The target, a DUF956 family protein from Weissella: MAQETKQPELKAPANALLSPVNIQPGYLFYGTKGIEFRSNKGGYIIVPWEQVEYVSLEIILNVYYRGIIIKIKPNQKVSAGQPDMSGRTLEFVGGKPKRALPILQEHLAPDQIRHRLGVFARRKAKKS

The starting design, a 76-residue helical minibinder: NEEEKILEKVVFAMEDLVYRAEVEPLDEDEIEAAEKLSNMLMKLIKKLPVSAKELRKYKRLFRQFEEIFREYEANQ

Folding the sequences together gives this model.
């Protein structure tokens, strides 16, 4: 019997904003072990759930989920063949954050999931 | 003013959704967002002064959204 390859719970197109001049189109994969980004050019980044400090969902007007930001914990062990992503912030446009939200909730504590629209709305409402 | 800032965000999100639809068909959640944004745009342009140039842009967005909705319904 052939061994089943574990499929991601969600595969979504996304652009990784690696630097102001390095934007990589590809796909985000949300799975049981973590989040993986695969560039259309063949590179990839794997973030196990235990290495996630928090995620932030970008929401426009409390209606449109535009993107996802992943903050990686400091001082993480580096798997063979993977770059050290400790302490990094990974920014993605796309990635179907609304669809991803239940998956994130299965693997992360509620205080590890942030909503960016609330931050923008609070800045405007902070005048006293 | 605050309504003008909301209008800018609505337009930005609608343009972003048009691009996303070109990459991959929108799912039900994205269609729901598109419907809400289209309704918000309509309300805002009835309340705010809108130049002829801006109106042409908004009409184009409505046509693009009509096509997106039509394609979604055809695939149900």

The site on the target centres on strand residues Ile60, Val63, Tyr64 and Arg66 and loop residue Leu61. It extends to Pro13 and to a basic patch of Lys96, Lys98 and Arg99. The binder meets it with its first two helices and the loop between them.

Nothing here is measured: structures and outcomes alike are computed predictions. Each design mutates the working design, the best binder so far, and is compared with it. Only improvements are carried forward.

## Design 1: F12E

Binder Phe12, in helix 1, rests against target Ile60 and Arg66. Does F12E leave predicted binding unchanged?

Result: No, predicted binding goes down. Glu12 forms a salt bridge with target Arg66 but leaves Ile60. The bridge may not repay the cost of placing a charge near a hydrophobic surface.

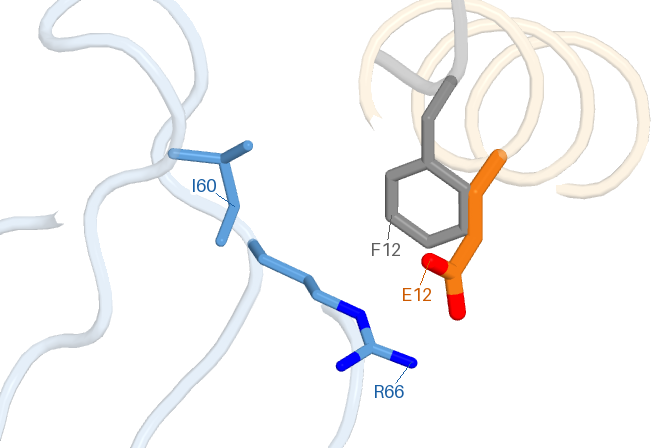
F12E beside target Ile60 and Arg66, with the old side chain gray, the new one orange and target residues blue. These views use one predicted model apiece and draw its polar contacts as dashes; the text goes by what most predictions agree on, which may be fewer bonds.

## Design 2: F12Y and D29T

Binder Phe12 touches target Ile60 and Arg66, while Asp29, in helix 2, touches target Lys98 and pairs with Arg99. Is the F12Y/D29T variant modelled as a weaker or stronger partner?

Result: Weaker, the prediction suggests. Tyr12 keeps the packing and adds a hydrogen bond to target Arg66. Thr29 keeps target Lys98 but loses the salt bridge. Either mutation could be responsible.

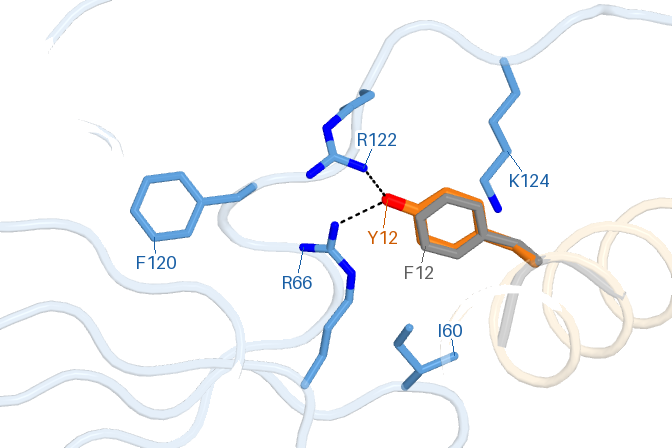
F12Y near target Ile60 and Arg66, with the old binder laid onto the new pose.

## Design 3: K9Q and P49K

Binder Lys9, in helix 1, lies against target Leu61; the binder's loop residue Pro49 has no lasting contact. Imagine a version differing only by K9Q and P49K. How would its predicted affinity compare?

Result: Predicted affinity is higher, and both mutations join the working design. Gln9 touches target Leu61 and Phe120, while Lys49 stays off the interface. A neutral side chain may suit those hydrophobic neighbours, but neither mutation is tested alone.

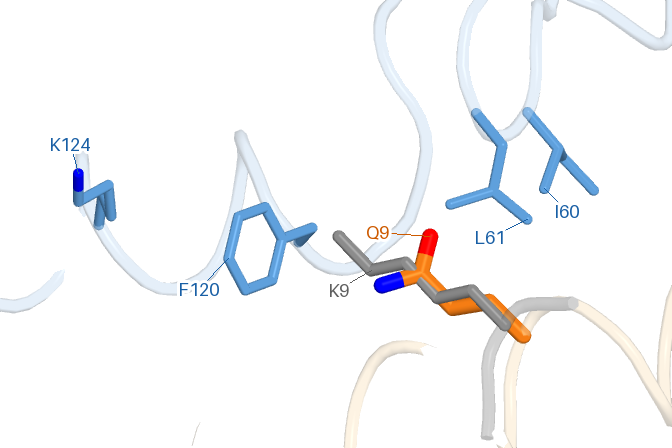
K9Q near target Ile60, Leu61 and Phe120.

## Design 4: E2N and D27E

Binder Glu2, in helix 1, touches target Phe120, and loop residue Asp27 forms salt bridges with target Lys96 and Arg99. Do E2N and D27E leave computed binding unchanged?

Result: No, computed binding falls. Asn2 lets go of the target. Glu27 keeps the bridges and binder Ala13 gains target Ile60, but binder Glu30 loses its bridge to target Lys96. The longer acid may displace its neighbour, though E2N could matter too.

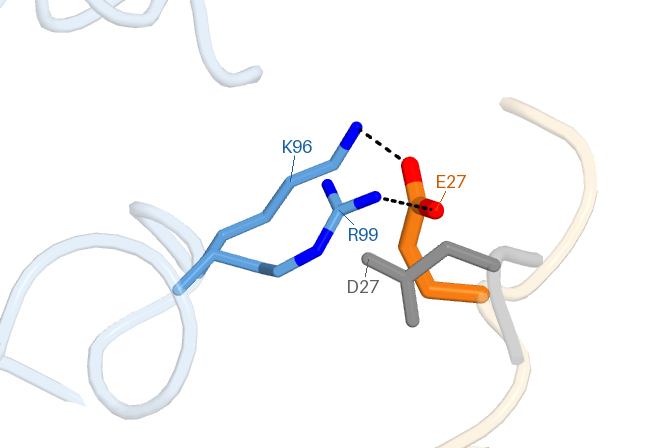
D27E beside target Lys96 and Arg99.

## Design 5: E8G

Binder Glu8, in helix 1, makes no regular contact. Is the E8G variant expected to be a weaker or stronger partner?

Result: Apparently neither in the prediction, so Glu8 stays. Gly8 also makes no contact, though binder Ala13 gains target Ile60. This side chain probably contributes little.

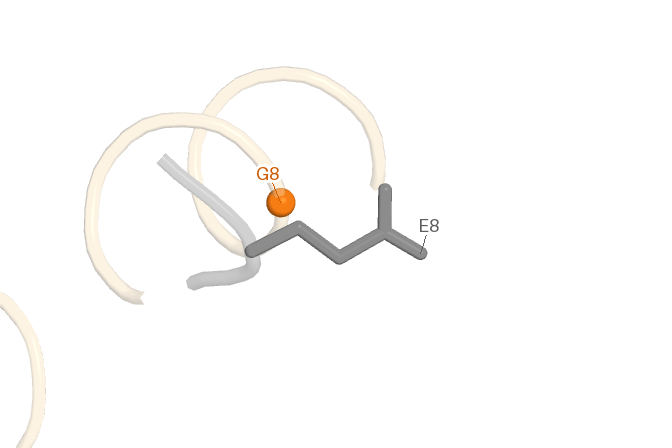
E8G, with no target residue close enough to draw.

## Design 6: Q9Y and D29T

Binder Gln9 touches target Leu61 and Phe120, and Asp29 engages target Lys98 and Arg99. Imagine introducing Q9Y and D29T. How would modelled affinity compare?

Result: Modelled affinity is lower. Tyr9 adds target Val119 and Arg123, and binder Phe12 also reaches Val119. However, Thr29 cannot form the salt bridge to target Arg99, and binder Met40 loses target Leu61. New contacts do not guarantee a gain, and the two mutations' effects remain entangled.

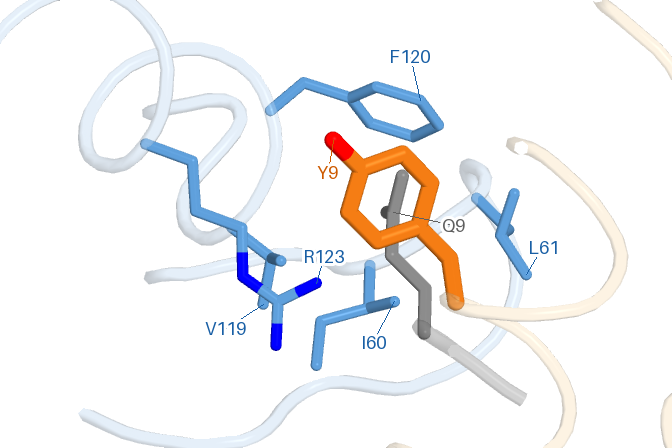
Q9Y near target Leu61, Val119, Phe120 and Arg123.

## Design 7: M42R and Y58A

Binder Met42, in helix 2, and Tyr58, in helix 3, lie off the interface. Do M42R and Y58A leave predicted binding unchanged?

Result: No, predicted binding goes up, and both are kept. Neither new residue engages the target, although binder Ala13 gains target Ile60. The contacts do not really explain this improvement.

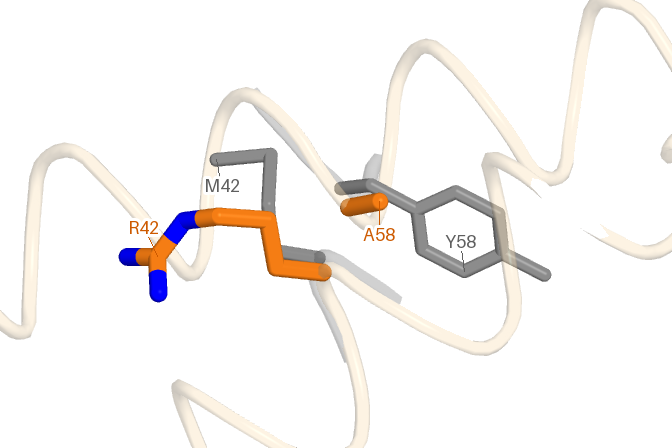
M42R and Y58A, with no target residue close enough to draw.

## Design 8: E28A and E30D

In binder helix 2, Glu28 grazes target Arg99, and Glu30 forms a salt bridge with target Lys96. Is the E28A/E30D variant computed to be a weaker or stronger partner?

Result: Weaker, by the prediction. Ala28 makes no contact, and Asp30 loses the bridge, only brushing target Tyr64. Binder Val23 and Glu24 leave target Pro13, and binder Asp27 loses its bridge to target Arg99. Together the mutations seem to loosen the adjoining loop.

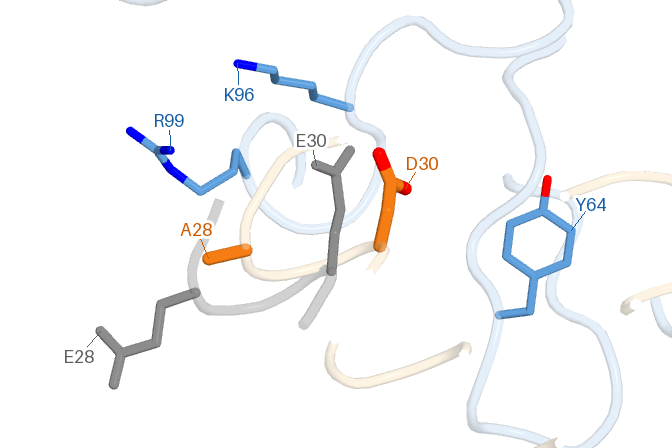
E28A and E30D near target Tyr64, Lys96 and Arg99.

## Design 9: D16F

Binder Asp16, in helix 1, lies against target Tyr64 and Arg66, with a hydrogen bond to the first and a salt bridge to the second. Imagine D16F as the only difference. How would predicted affinity compare?

Result: Predicted affinity is far lower. Phe16 touches target Tyr64, Arg66 and Val93, but the polar bonds vanish. Binder Val23 also loses target Pro13, and binder Glu30 its bridge to target Lys96. Bulk apparently cannot replace a well-placed carboxylate.

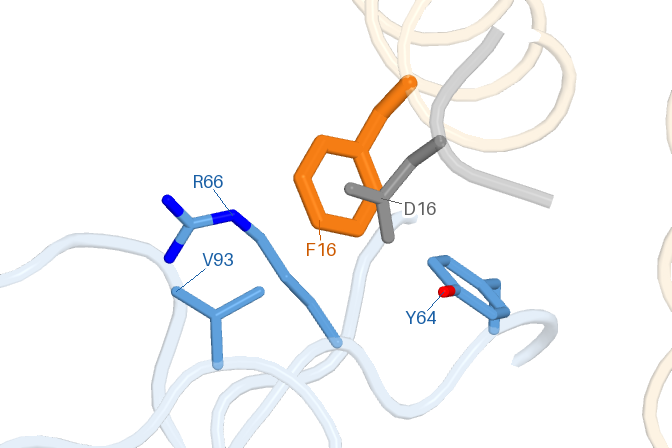
D16F beside target Tyr64, Arg66 and Val93.

## Design 10: L37S

Binder Leu37, in helix 2, sits against target Val63. Does L37S leave modelled binding unchanged?

Result: No, modelled binding drops sharply. Ser37 scarcely reaches target Val63, and binder Ala13 loses target Tyr64. Small, polar serine probably leaves a gap in the hydrophobic centre of the interface.

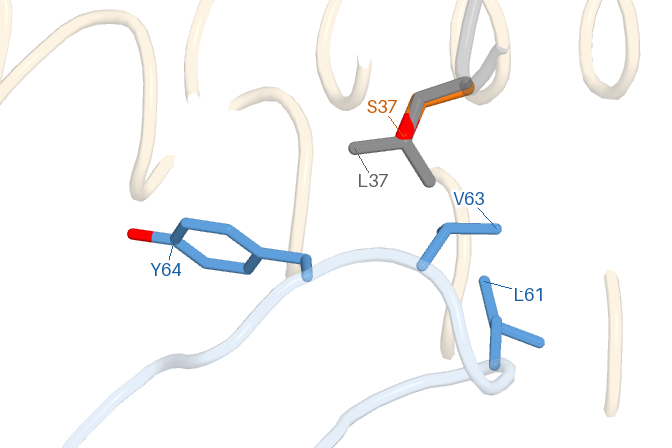
L37S near target Leu61, Val63 and Tyr64.

## Design 11: R20W

Binder Arg20, in helix 1, leans on target Tyr64 and hydrogen-bonds to it and to the backbone of target Arg66. Is the R20W variant predicted to be a weaker or stronger partner?

Result: Stronger, as modelled, and R20W enters the working design. Trp20 trades those contacts for target Pro13, Ala14, Asn15, Val93 and Gly94, while binder Tyr19 gains a hydrogen bond to target Asn15. The broad ring likely buries enough surface to outweigh the lost bonds.

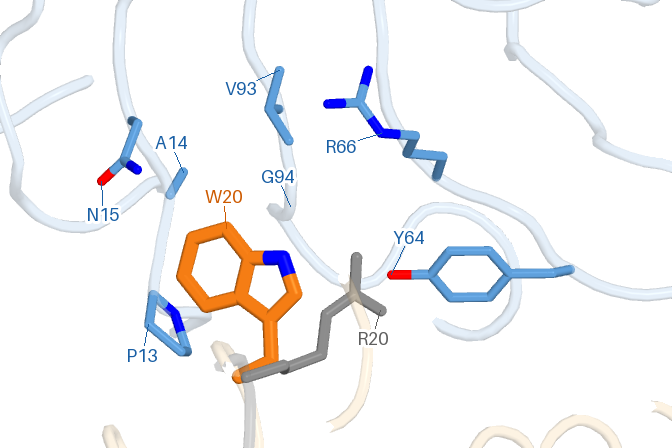
R20W among target Pro13, Ala14, Asn15, Tyr64, Arg66, Val93 and Gly94.

## Design 12: Q9R and A33M

Binder Gln9 now touches target Leu61, and Ala33, in helix 2, touches target Tyr64. Imagine a version with Q9R and A33M. How would computed affinity compare?

Result: Computed affinity is comparable, so neither is kept. Arg9 adds target Phe120 and Met33 adds target Tyr65 and Lys98, while binder Ala13 loses target Ile60. Gains and costs may cancel.

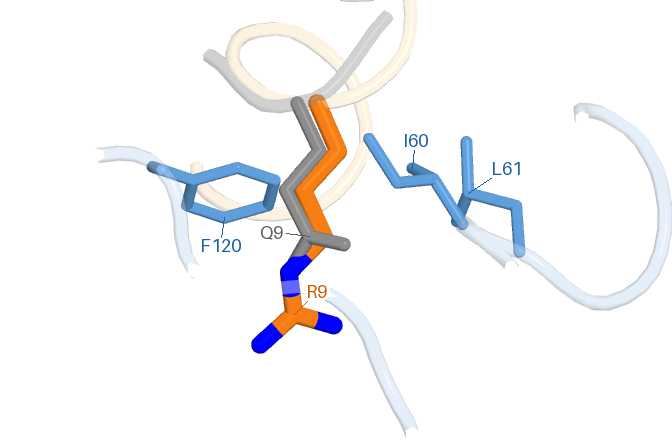
Q9R near target Ile60, Leu61 and Phe120.

## Design 13: L17I

Binder Leu17, in helix 1, presses against target Tyr64. Does L17I leave predicted binding unchanged?

Result: Yes, predicted binding is about the same. Ile17 keeps the contact, suggesting that either hydrophobic shape serves.

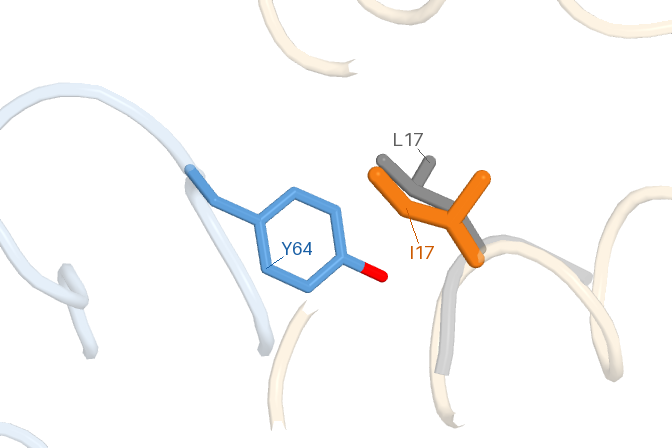
L17I beside target Tyr64.

## Design 14: E24R

Binder Glu24, in the loop, touches target Pro13. Is the E24R variant expected to be a weaker or stronger partner?

Result: Neither, the prediction suggests. Arg24 keeps target Pro13 and hydrogen-bonds to Asn15, and the pose shifts. Binder Trp20 exchanges target Pro13 for target Leu17 and Ile23, binder Tyr19 loses its bond to target Asn15, and binder Phe12 leaves target Arg66. The rearrangement looks like an even trade.

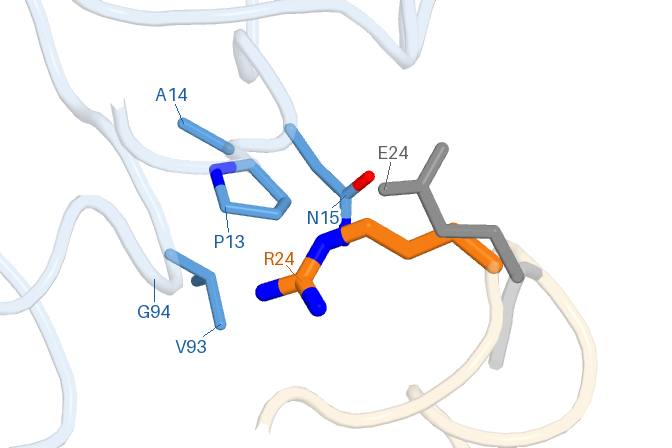
E24R near target Pro13 and Asn15, with the old binder laid onto the new pose.

## Design 15: F12Y and E24P

Binder Phe12 touches target Ile60 and Arg66, and Glu24 touches target Pro13. Imagine introducing F12Y and E24P. How would predicted affinity compare?

Result: Predicted affinity is lower. Tyr12 adds contact with target Lys124 and a hydrogen bond to Arg66, while Pro24 loses touch with the target. Both designs containing Tyr12 fare worse, which casts suspicion on it, but each carries a second mutation.

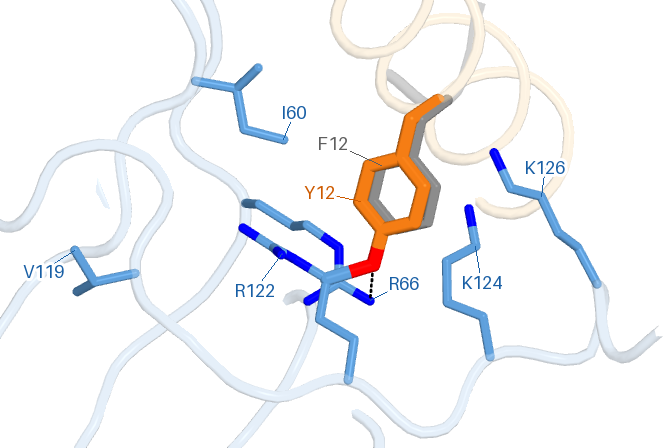
F12Y near target Ile60, Arg66 and Lys124.

## Design 16: F12N

Binder Phe12 still rests on target Ile60 and Arg66. Does F12N leave computed binding unchanged?

Result: Yes, computed binding is roughly unchanged. Yet Asn12 makes no lasting contact, and binder Ala13, Trp20 and Ala33 lose target Ile60, Asn15 and Tyr64, respectively. The contacts do not explain this tolerance. It hints that F12E suffers from its charge more than from losing the ring, although the working design has since changed.

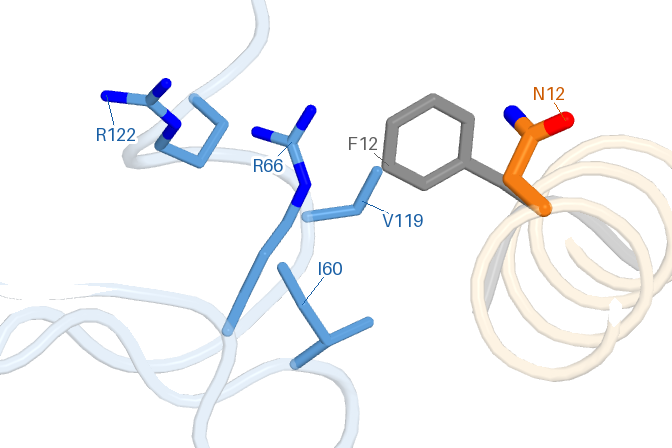
F12N near target Ile60 and Arg66.

## Design 17: F12N and D29Y

Binder Phe12 touches target Ile60 and Arg66; Asp29 touches target Lys98 and pairs with Arg99. Is the F12N/D29Y variant modelled as a weaker or stronger partner?

Result: Apparently neither, as modelled. Asn12 only skims target Phe120, and binder Ala13 loses target Ile60. Tyr29 lies against target Lys98 and Arg99, where ring packing may substitute for the salt bridge.

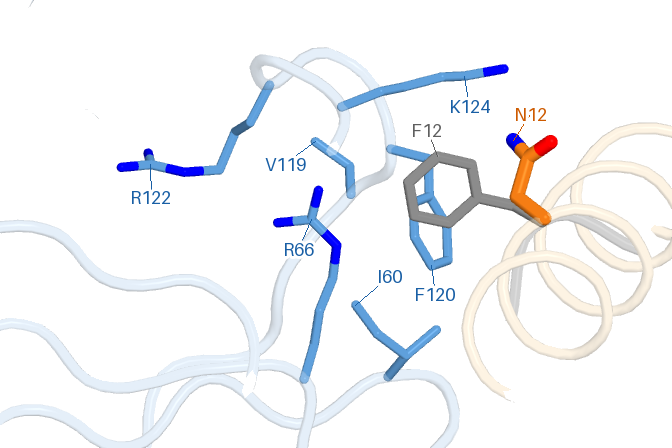
F12N near target Ile60, Arg66 and Phe120.

## What the target wants

The best design overall carries K9Q, R20W, M42R, P49K and Y58A. It is predicted to bind far better than the start, with a confidently modelled interface.

Its sequence: NEEEKILEQVVFAMEDLVYWAEVEPLDEDEIEAAEKLSNMLRKLIKKLKVSAKELRKAKRLFRQFEEIFREYEANQ

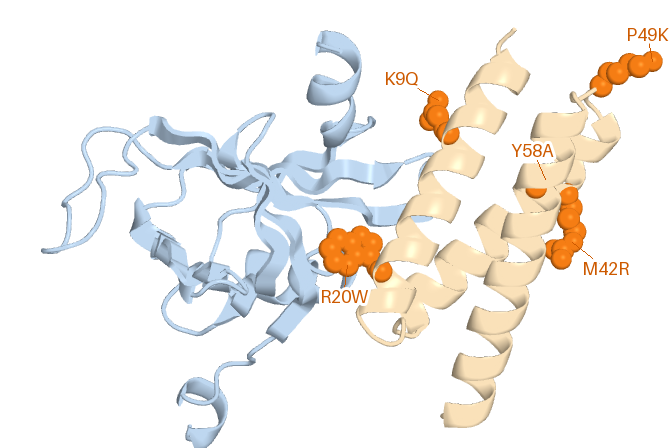
The final complex, with the target pale blue, the binder pale orange and the mutated side chains as orange spheres.

The predictions favor a binder anchored by Asp16, an acid bonding to target Tyr64 and Arg66, and by Leu37, a hydrophobic side chain against target Val63. They also favor a broad aromatic residue at binder position 20, where tryptophan covers the surface around target Pro13 and Val93. Binder acids at 27 and 30 complement target Lys96 and Arg99, although their roles are never isolated.

Other binder positions look more forgiving: 17 accepts leucine or isoleucine, 12 phenylalanine or asparagine, 24 glutamate or arginine, and 29 aspartate or, alongside Asn12, tyrosine. K9Q/P49K and M42R/Y58A earn credit only as pairs.

The predictions argue most strongly against replacing the binder's acid at 16 with a hydrophobic ring or shrinking 37 to a small polar residue. They also disfavor glutamate at 12 and the tested combinations containing Tyr12 or Thr29.